# Mutating a minibinder against an Anoxybacillus DUF4318 protein

The target, a DUF4318 domain-containing protein from Anoxybacillus: MFNHIFESNRKRKIVVELDERYFDKKSLMYAVVQHFTNEGKQCEMIDVNTLLLDGKKYYVYETNVAATYCPPVQRAVLTEI

The starting design, a 69-residue helical minibinder: QNLFFKKLNKKEFKEEKRRQRQSITYMKHKIGEEEANKIVNELKKLAGGDETKLIFIIKYFFKYFLALQ

A model of the two together, with the target as the first chain:
Amino acid sequence: MFNHIFESNRKRKIVVELDERYFDKKSLMYAVVQHFTNEGKQCEMIDVNTLLLDGKKYYVYETNVAATYCPPVQRAVLTEI
Amino acid sequence: QNLFFKKLNKKEFKEEKRRQRQSITYMKHKIGEEEANKIVNELKKLAGGDETKLIFIIKYFFKYFLALQ
Repeated sequence: MFNHIFESNRKRKIVVELDERYFDKKSLMYAVVQHFTNEGKQCEMIDVNTLLLDGKKYYVYETNVAATYCPPVQRAVLTEI
Repeated sequence: QNLFFKKLNKKEFKEEKRRQRQSITYMKHKIGEEEANKIVNELKKLAGGDETKLIFIIKYFFKYFLALQ
């Protein structure tokens, strides 16, 4: 459990720039898996919020970055568990 | 600061195309795919096949589209 471990406050994060905008978490997760598979990496969804990427577990969340005359640009962020 | 030449380099163009794609899917979600495609097709006609011009046209359209939300 994270609350039982005193970690450095820095975890490795991977940012995925998305080509499309997704409106539900499962669609977002499929897009992220496809992104890494297209890069030739082994990637699969464990559940709606987590995936395996080359043998490591990641929690996935989205961020949205403000942009002029554009809806906020959606990104996926992977944080190693 | 030096005068800045305002061409889109390859990296900037790729990023602007990503923003364009996300804008289009946002519009499809808000007004439906059929109506969104109709608008996009008209904007493409105005661009005349020029991808850089299309970026400007879609941004200008979205300035007003977002204001109506």

The site consisted mostly of loops. One stretch of the target, E17 to R21 plus F23, was rich in charge. The other, A67 to P72, was largely nonpolar and led into strand residues V73 and Q74. The binder's first helix reached both stretches, while its third lay against target Y69, C70 and P71.

All structures and changes in binding were computed, with nothing measured in the lab. A script chose the mutations and applied them to the best design so far, the incumbent.

## K14R/K63I

Per the model, binding after K14R/K63I moved downward from the start. Binder K14, in the first helix, had no stable target contact, while K63, in the third, rested against target Y69. The mutant could not be placed reliably, and the two mutations' effects could not be separated.

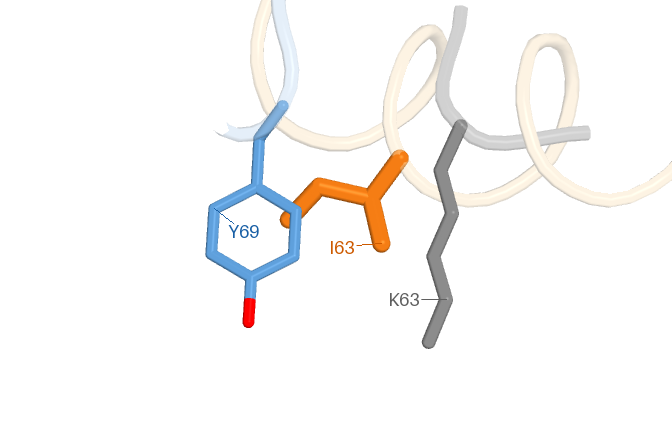
K63I beside target Y69, with the old side chain in gray, the new one in orange and the target in blue. Throughout, dashed lines are the polar contacts of just the one model drawn; the text goes by what most predictions agree on, which may be fewer bonds.

## K63R

For K63R, predicted binding was lower. Arginine preserved the positive charge beside target Y69, yet no trustworthy complex emerged. Charge alone was apparently insufficient, and lysine's slimmer tip may have suited the ring better.

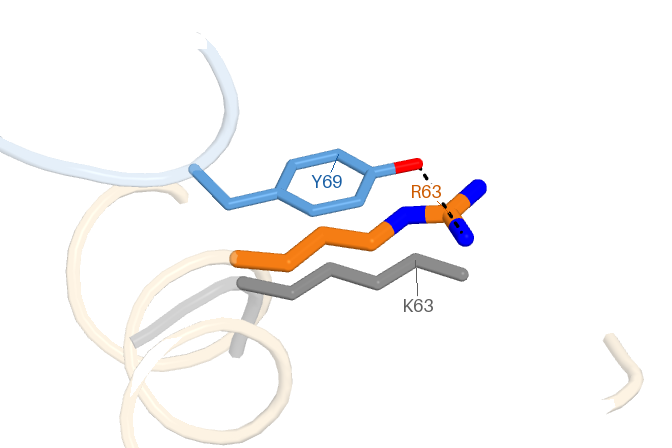
K63R next to target Y69.

## T25I/K63P

T25I/K63P was a predicted loss for binding. Isoleucine removed the hydroxyl of first-helix T25, a residue that had hydrogen-bonded to the backbone of target R21. Proline, which tends to disrupt helices, replaced the lysine against target Y69. Either could have hurt, and the new arrangement was uncertain.

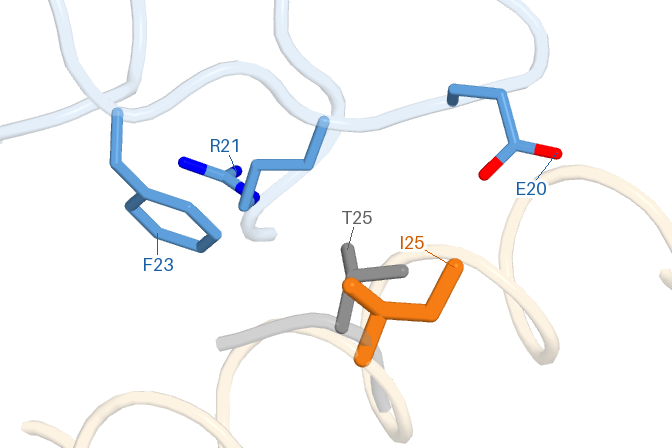
T25I with target E20, R21 and F23.

## E35K

In the presence of E35K, modelled binding appeared unaffected. Neither side chain at this second-helix position made lasting contact with the target, which probably explains why reversing the charge mattered so little. The starting design remained the incumbent.

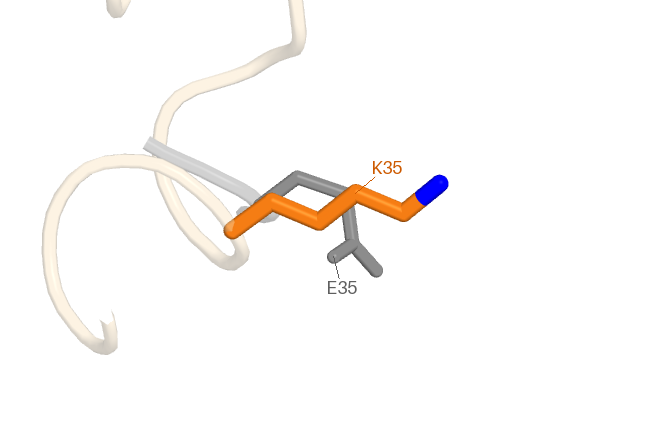
E35K, with no target residue near enough to show.

## S23L

Computed binding moved downward after S23L. The small serine in the first helix had sat against target P71. Leucine may have been too bulky for that space, although the mutant gave no dependable structure in which to check.

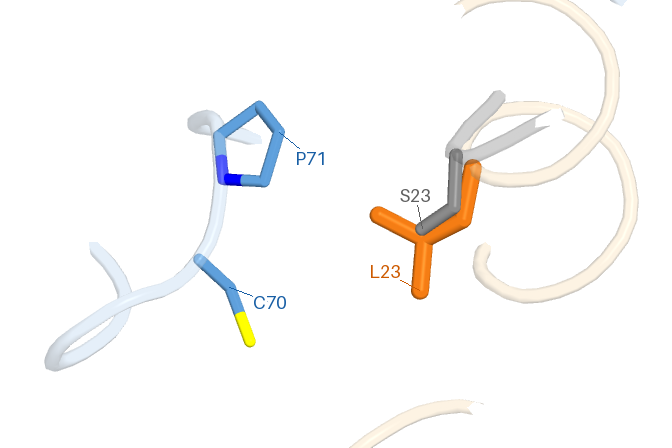
S23L beside target C70 and P71.

## F62Y

For F62Y, expected binding was lower. Binder F62, in the third helix, had leaned on target P71, a common pairing of aromatic ring and proline. Tyrosine adds a hydroxyl that can be costly to bury without a partner, but with the mutant's placement unresolved, that explanation stayed tentative.

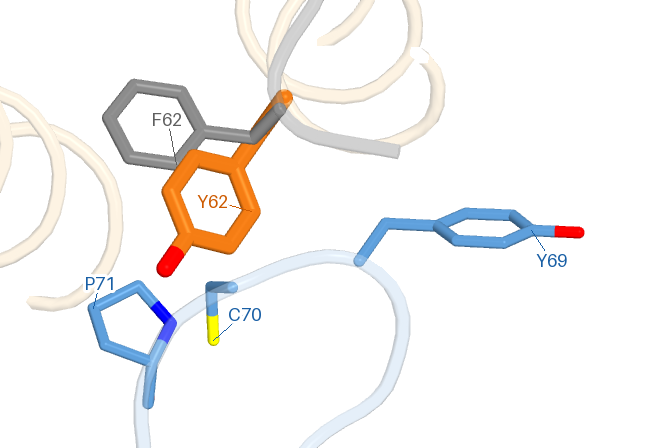
F62Y with target Y69, C70 and P71.

## L66V

L66V was a loss for modelled binding. From the third helix, L66 had touched target Y69, C70 and P71. Valine is shorter and less comfortable in helices, so it may have covered this patch poorly. No convincing complex was predicted, and the starting design stayed.

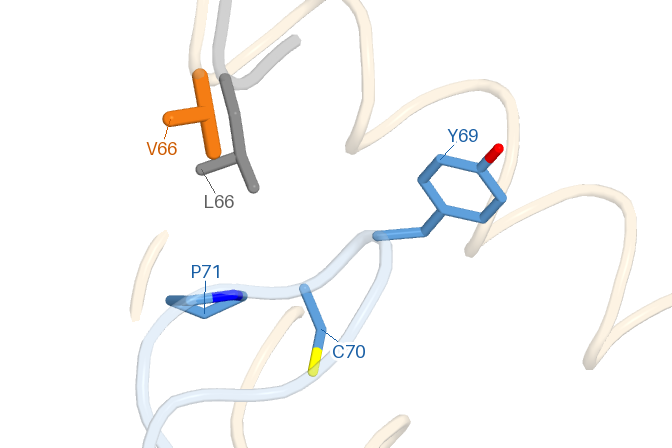
L66V facing target Y69, C70 and P71.

## T25S

With T25S present, predicted binding appeared greatly enhanced. Threonine had hydrogen-bonded to the backbone of target R21, whereas serine bonded to target E20 and nestled against R21. Binder Y26 also gained contact with target F23, while binder S23 parted from target P71.

Dropping a methyl group while keeping the hydroxyl may have let the helix settle better against the charged loop. This design became the incumbent.

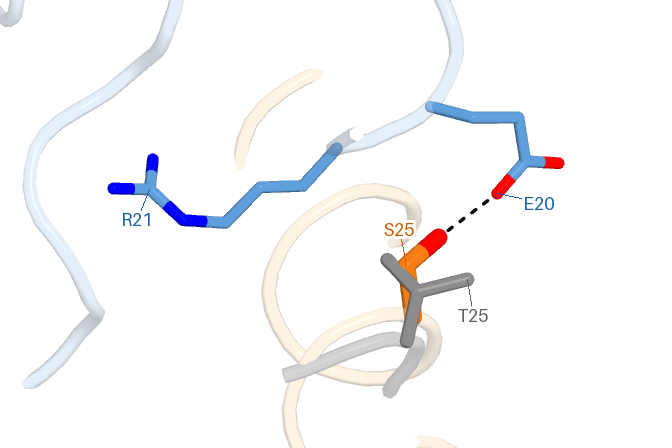
T25S beside target E20 and R21.

## E15I/F62M

According to the model, binding moved upward after E15I/F62M. Binder position 15, in the first helix, had no consistent contact before or after, although its glutamate had been near the like-charged target E17 in the starting design. Binder M62 kept the contact with target P71, and binder Y60 newly met target Y69.

Flexible methionine may have fitted better, or removing a negative charge may have helped. Neither mutation was isolated, and both were carried forward.

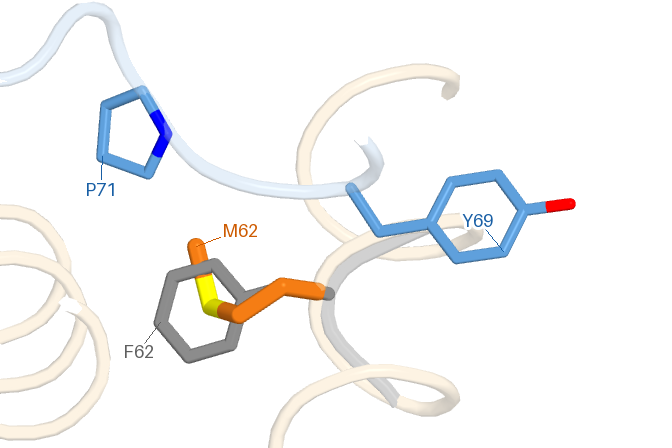
F62M with target Y69 and P71.

## F56Y/A67K

For F56Y/A67K, computed binding was steady. Neither third-helix position engaged the target consistently, before or after. Binder Y60 lost its contact with target Y69, suggesting that this contact contributed little. The pair was not kept.

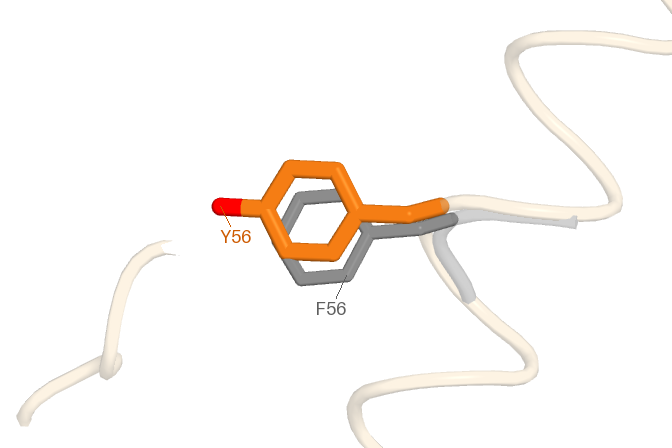
F56Y, with no target residue close enough to draw.

## S25T/M62F

S25T/M62F was a large predicted loss for binding. Both binder positions returned to their original residues. T25 still touched target R21 but lacked serine's hydrogen bond to target E20, while F62 met target P71 as methionine had. The result agreed with the earlier benefit of T25S alone, though position 62 may have shared the cost.

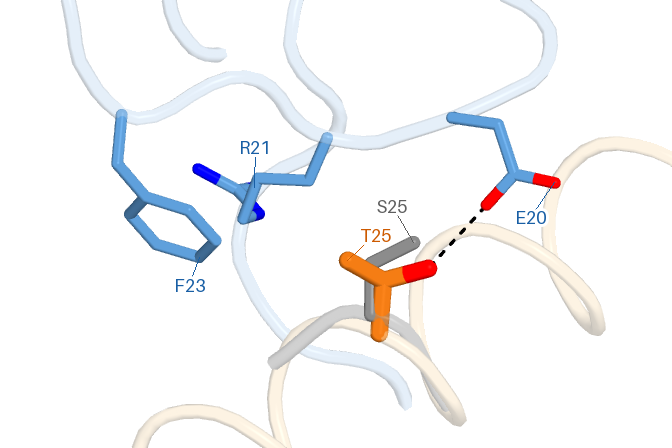
S25T among target E20, R21 and F23.

## H29M

In the presence of H29M, modelled binding appeared sharply diminished. Both histidine and methionine at this first-helix position lay against target F23, so the contacts did not explain the drop. Histidine's flat, polar ring may have offered something a flexible chain could not.

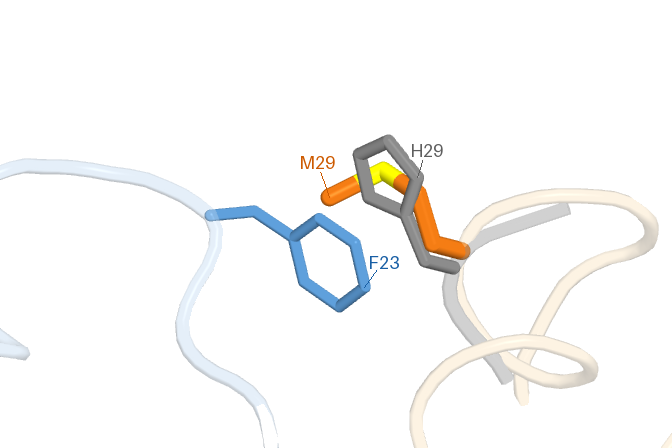
H29M next to target F23.

## S25Q/K63V

Predicted binding moved steeply downward after S25Q/K63V. Glutamine put a longer side chain where serine had met target E20 and R21, and valine shortened the one facing target Y69. Crowding and lost reach were both plausible, but the binder's position was too uncertain to tell.

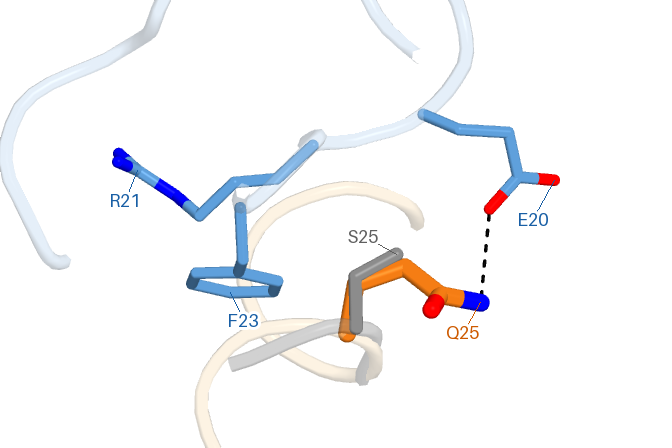
S25Q with target E20, R21 and F23.

## K63I

For K63I alone, expected binding was much lower. Isoleucine still touched target Y69, but binder Y60 lost that same partner and binder Y26 lost target R21. A branched side chain in place of the long, charged lysine may have shifted the binder across both loops.

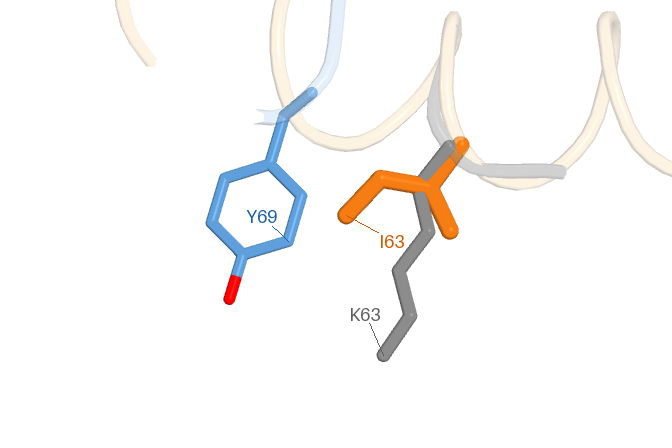
K63I against target Y69.

## R18Y

R18Y was a major loss for computed binding. Binder R18, in the first helix, had lain along target E17 and L18, hydrogen-bonded to the L18 backbone and formed a salt bridge with target D19. Tyrosine lacks arginine's charge and flexibility, which probably made it a poor match for this acidic stretch. No reliable complex emerged, and the incumbent stood.

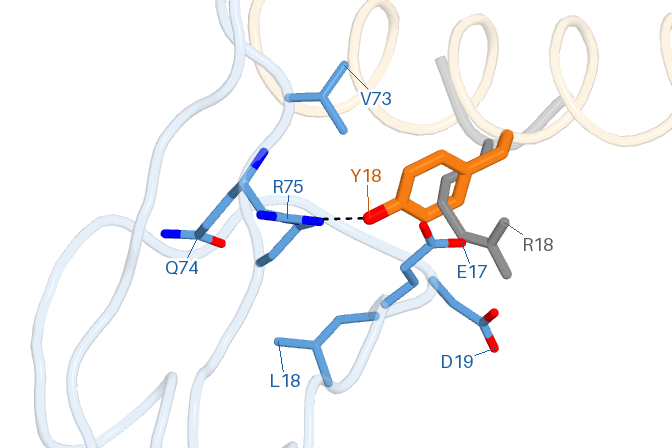
R18Y with target E17, L18, D19, V73, Q74 and R75.

## R19I

With R19I present, predicted binding appeared strongly enhanced. In the incumbent, this first-helix arginine had touched target A67 and C70. Isoleucine kept both and added target V73, plausibly suiting that nonpolar patch better than a charged residue.

Binder R18 also reached target V73, and binder K59 and M62 reached target C70. In exchange, R18 lost its hydrogen bond to target L18 and its salt bridge with target D19, and binder Q22 lost its bond to the backbone of target E20. Better packing seemingly outweighed those polar losses, and R19I was kept.

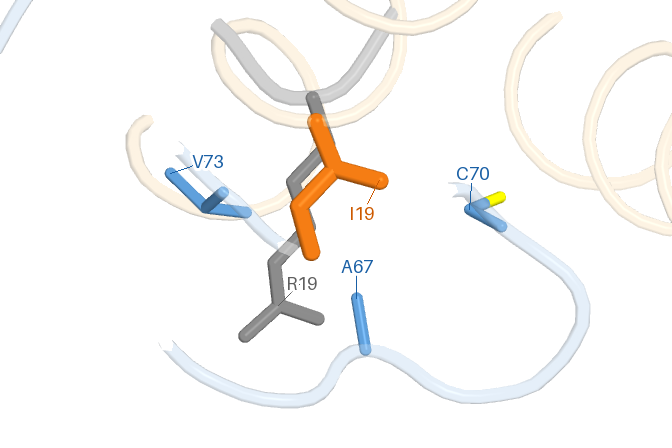
R19I beside target A67, C70 and V73.

## H29S

Per the model, binding moved far downward after H29S. Serine still contacted target F23, so no lost partner accounted for the result. Like methionine, it lacked histidine's ring, which supported the inference that the ring mattered. The mutation was discarded.

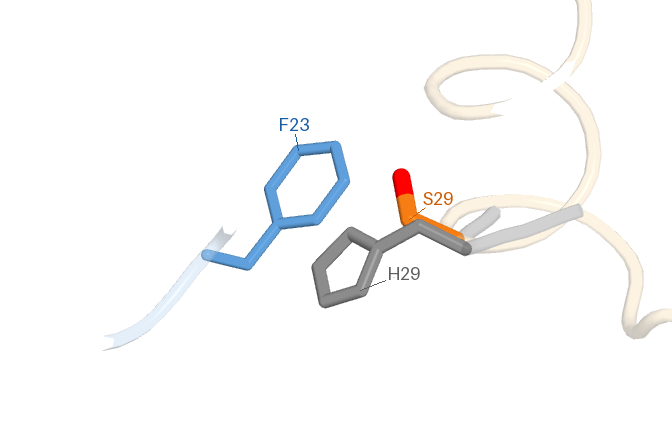
H29S next to target F23.

## The final design: E15I/R19I/T25S/F62M

The best design overall, predicted to bind far better than the start: QNLFFKKLNKKEFKIEKRIQRQSISYMKHKIGEEEANKIVNELKKLAGGDETKLIFIIKYFMKYFLALQ

Its interface was modelled with confidence. In that complex, binder S25 hydrogen-bonded to the backbone of target R21 rather than to E20, so serine's advantage may have owed more to size than to one particular bond. Binder K63 also shared a backbone-to-backbone hydrogen bond with target Y69.

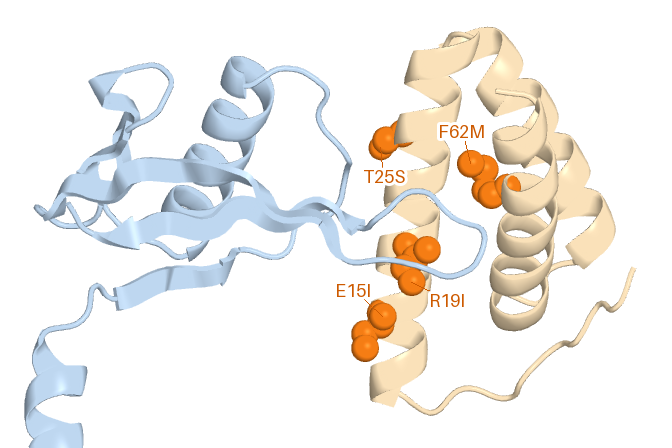
The final complex, with the target in pale blue, the binder in pale orange and the mutated side chains as orange spheres.

## What this target wants from a binder

Against the target's nonpolar stretch, the predictions favored isoleucine at binder position 19, leucine at 66 and lysine at 63, where even arginine fell short. Methionine suited position 62, although its gain came together with E15I.

Along the charged loop, they favored arginine at binder position 18, a small serine at 25 and histidine at 29, facing target F23. Binder R21 formed a salt bridge with target D19, binder Q22 bonded to the backbones of target L18 and Q74, and binder Y26 spanned both loops. These were never mutated, so their importance was inferred from contacts alone.

The predictions argued against leucine at binder position 23, tyrosine at 18 or 62, valine at 66, and every tested replacement of H29 or K63. Added hydrophobicity was no general remedy: its clearest predicted reward came at position 19, where the target offered a nonpolar surface to match.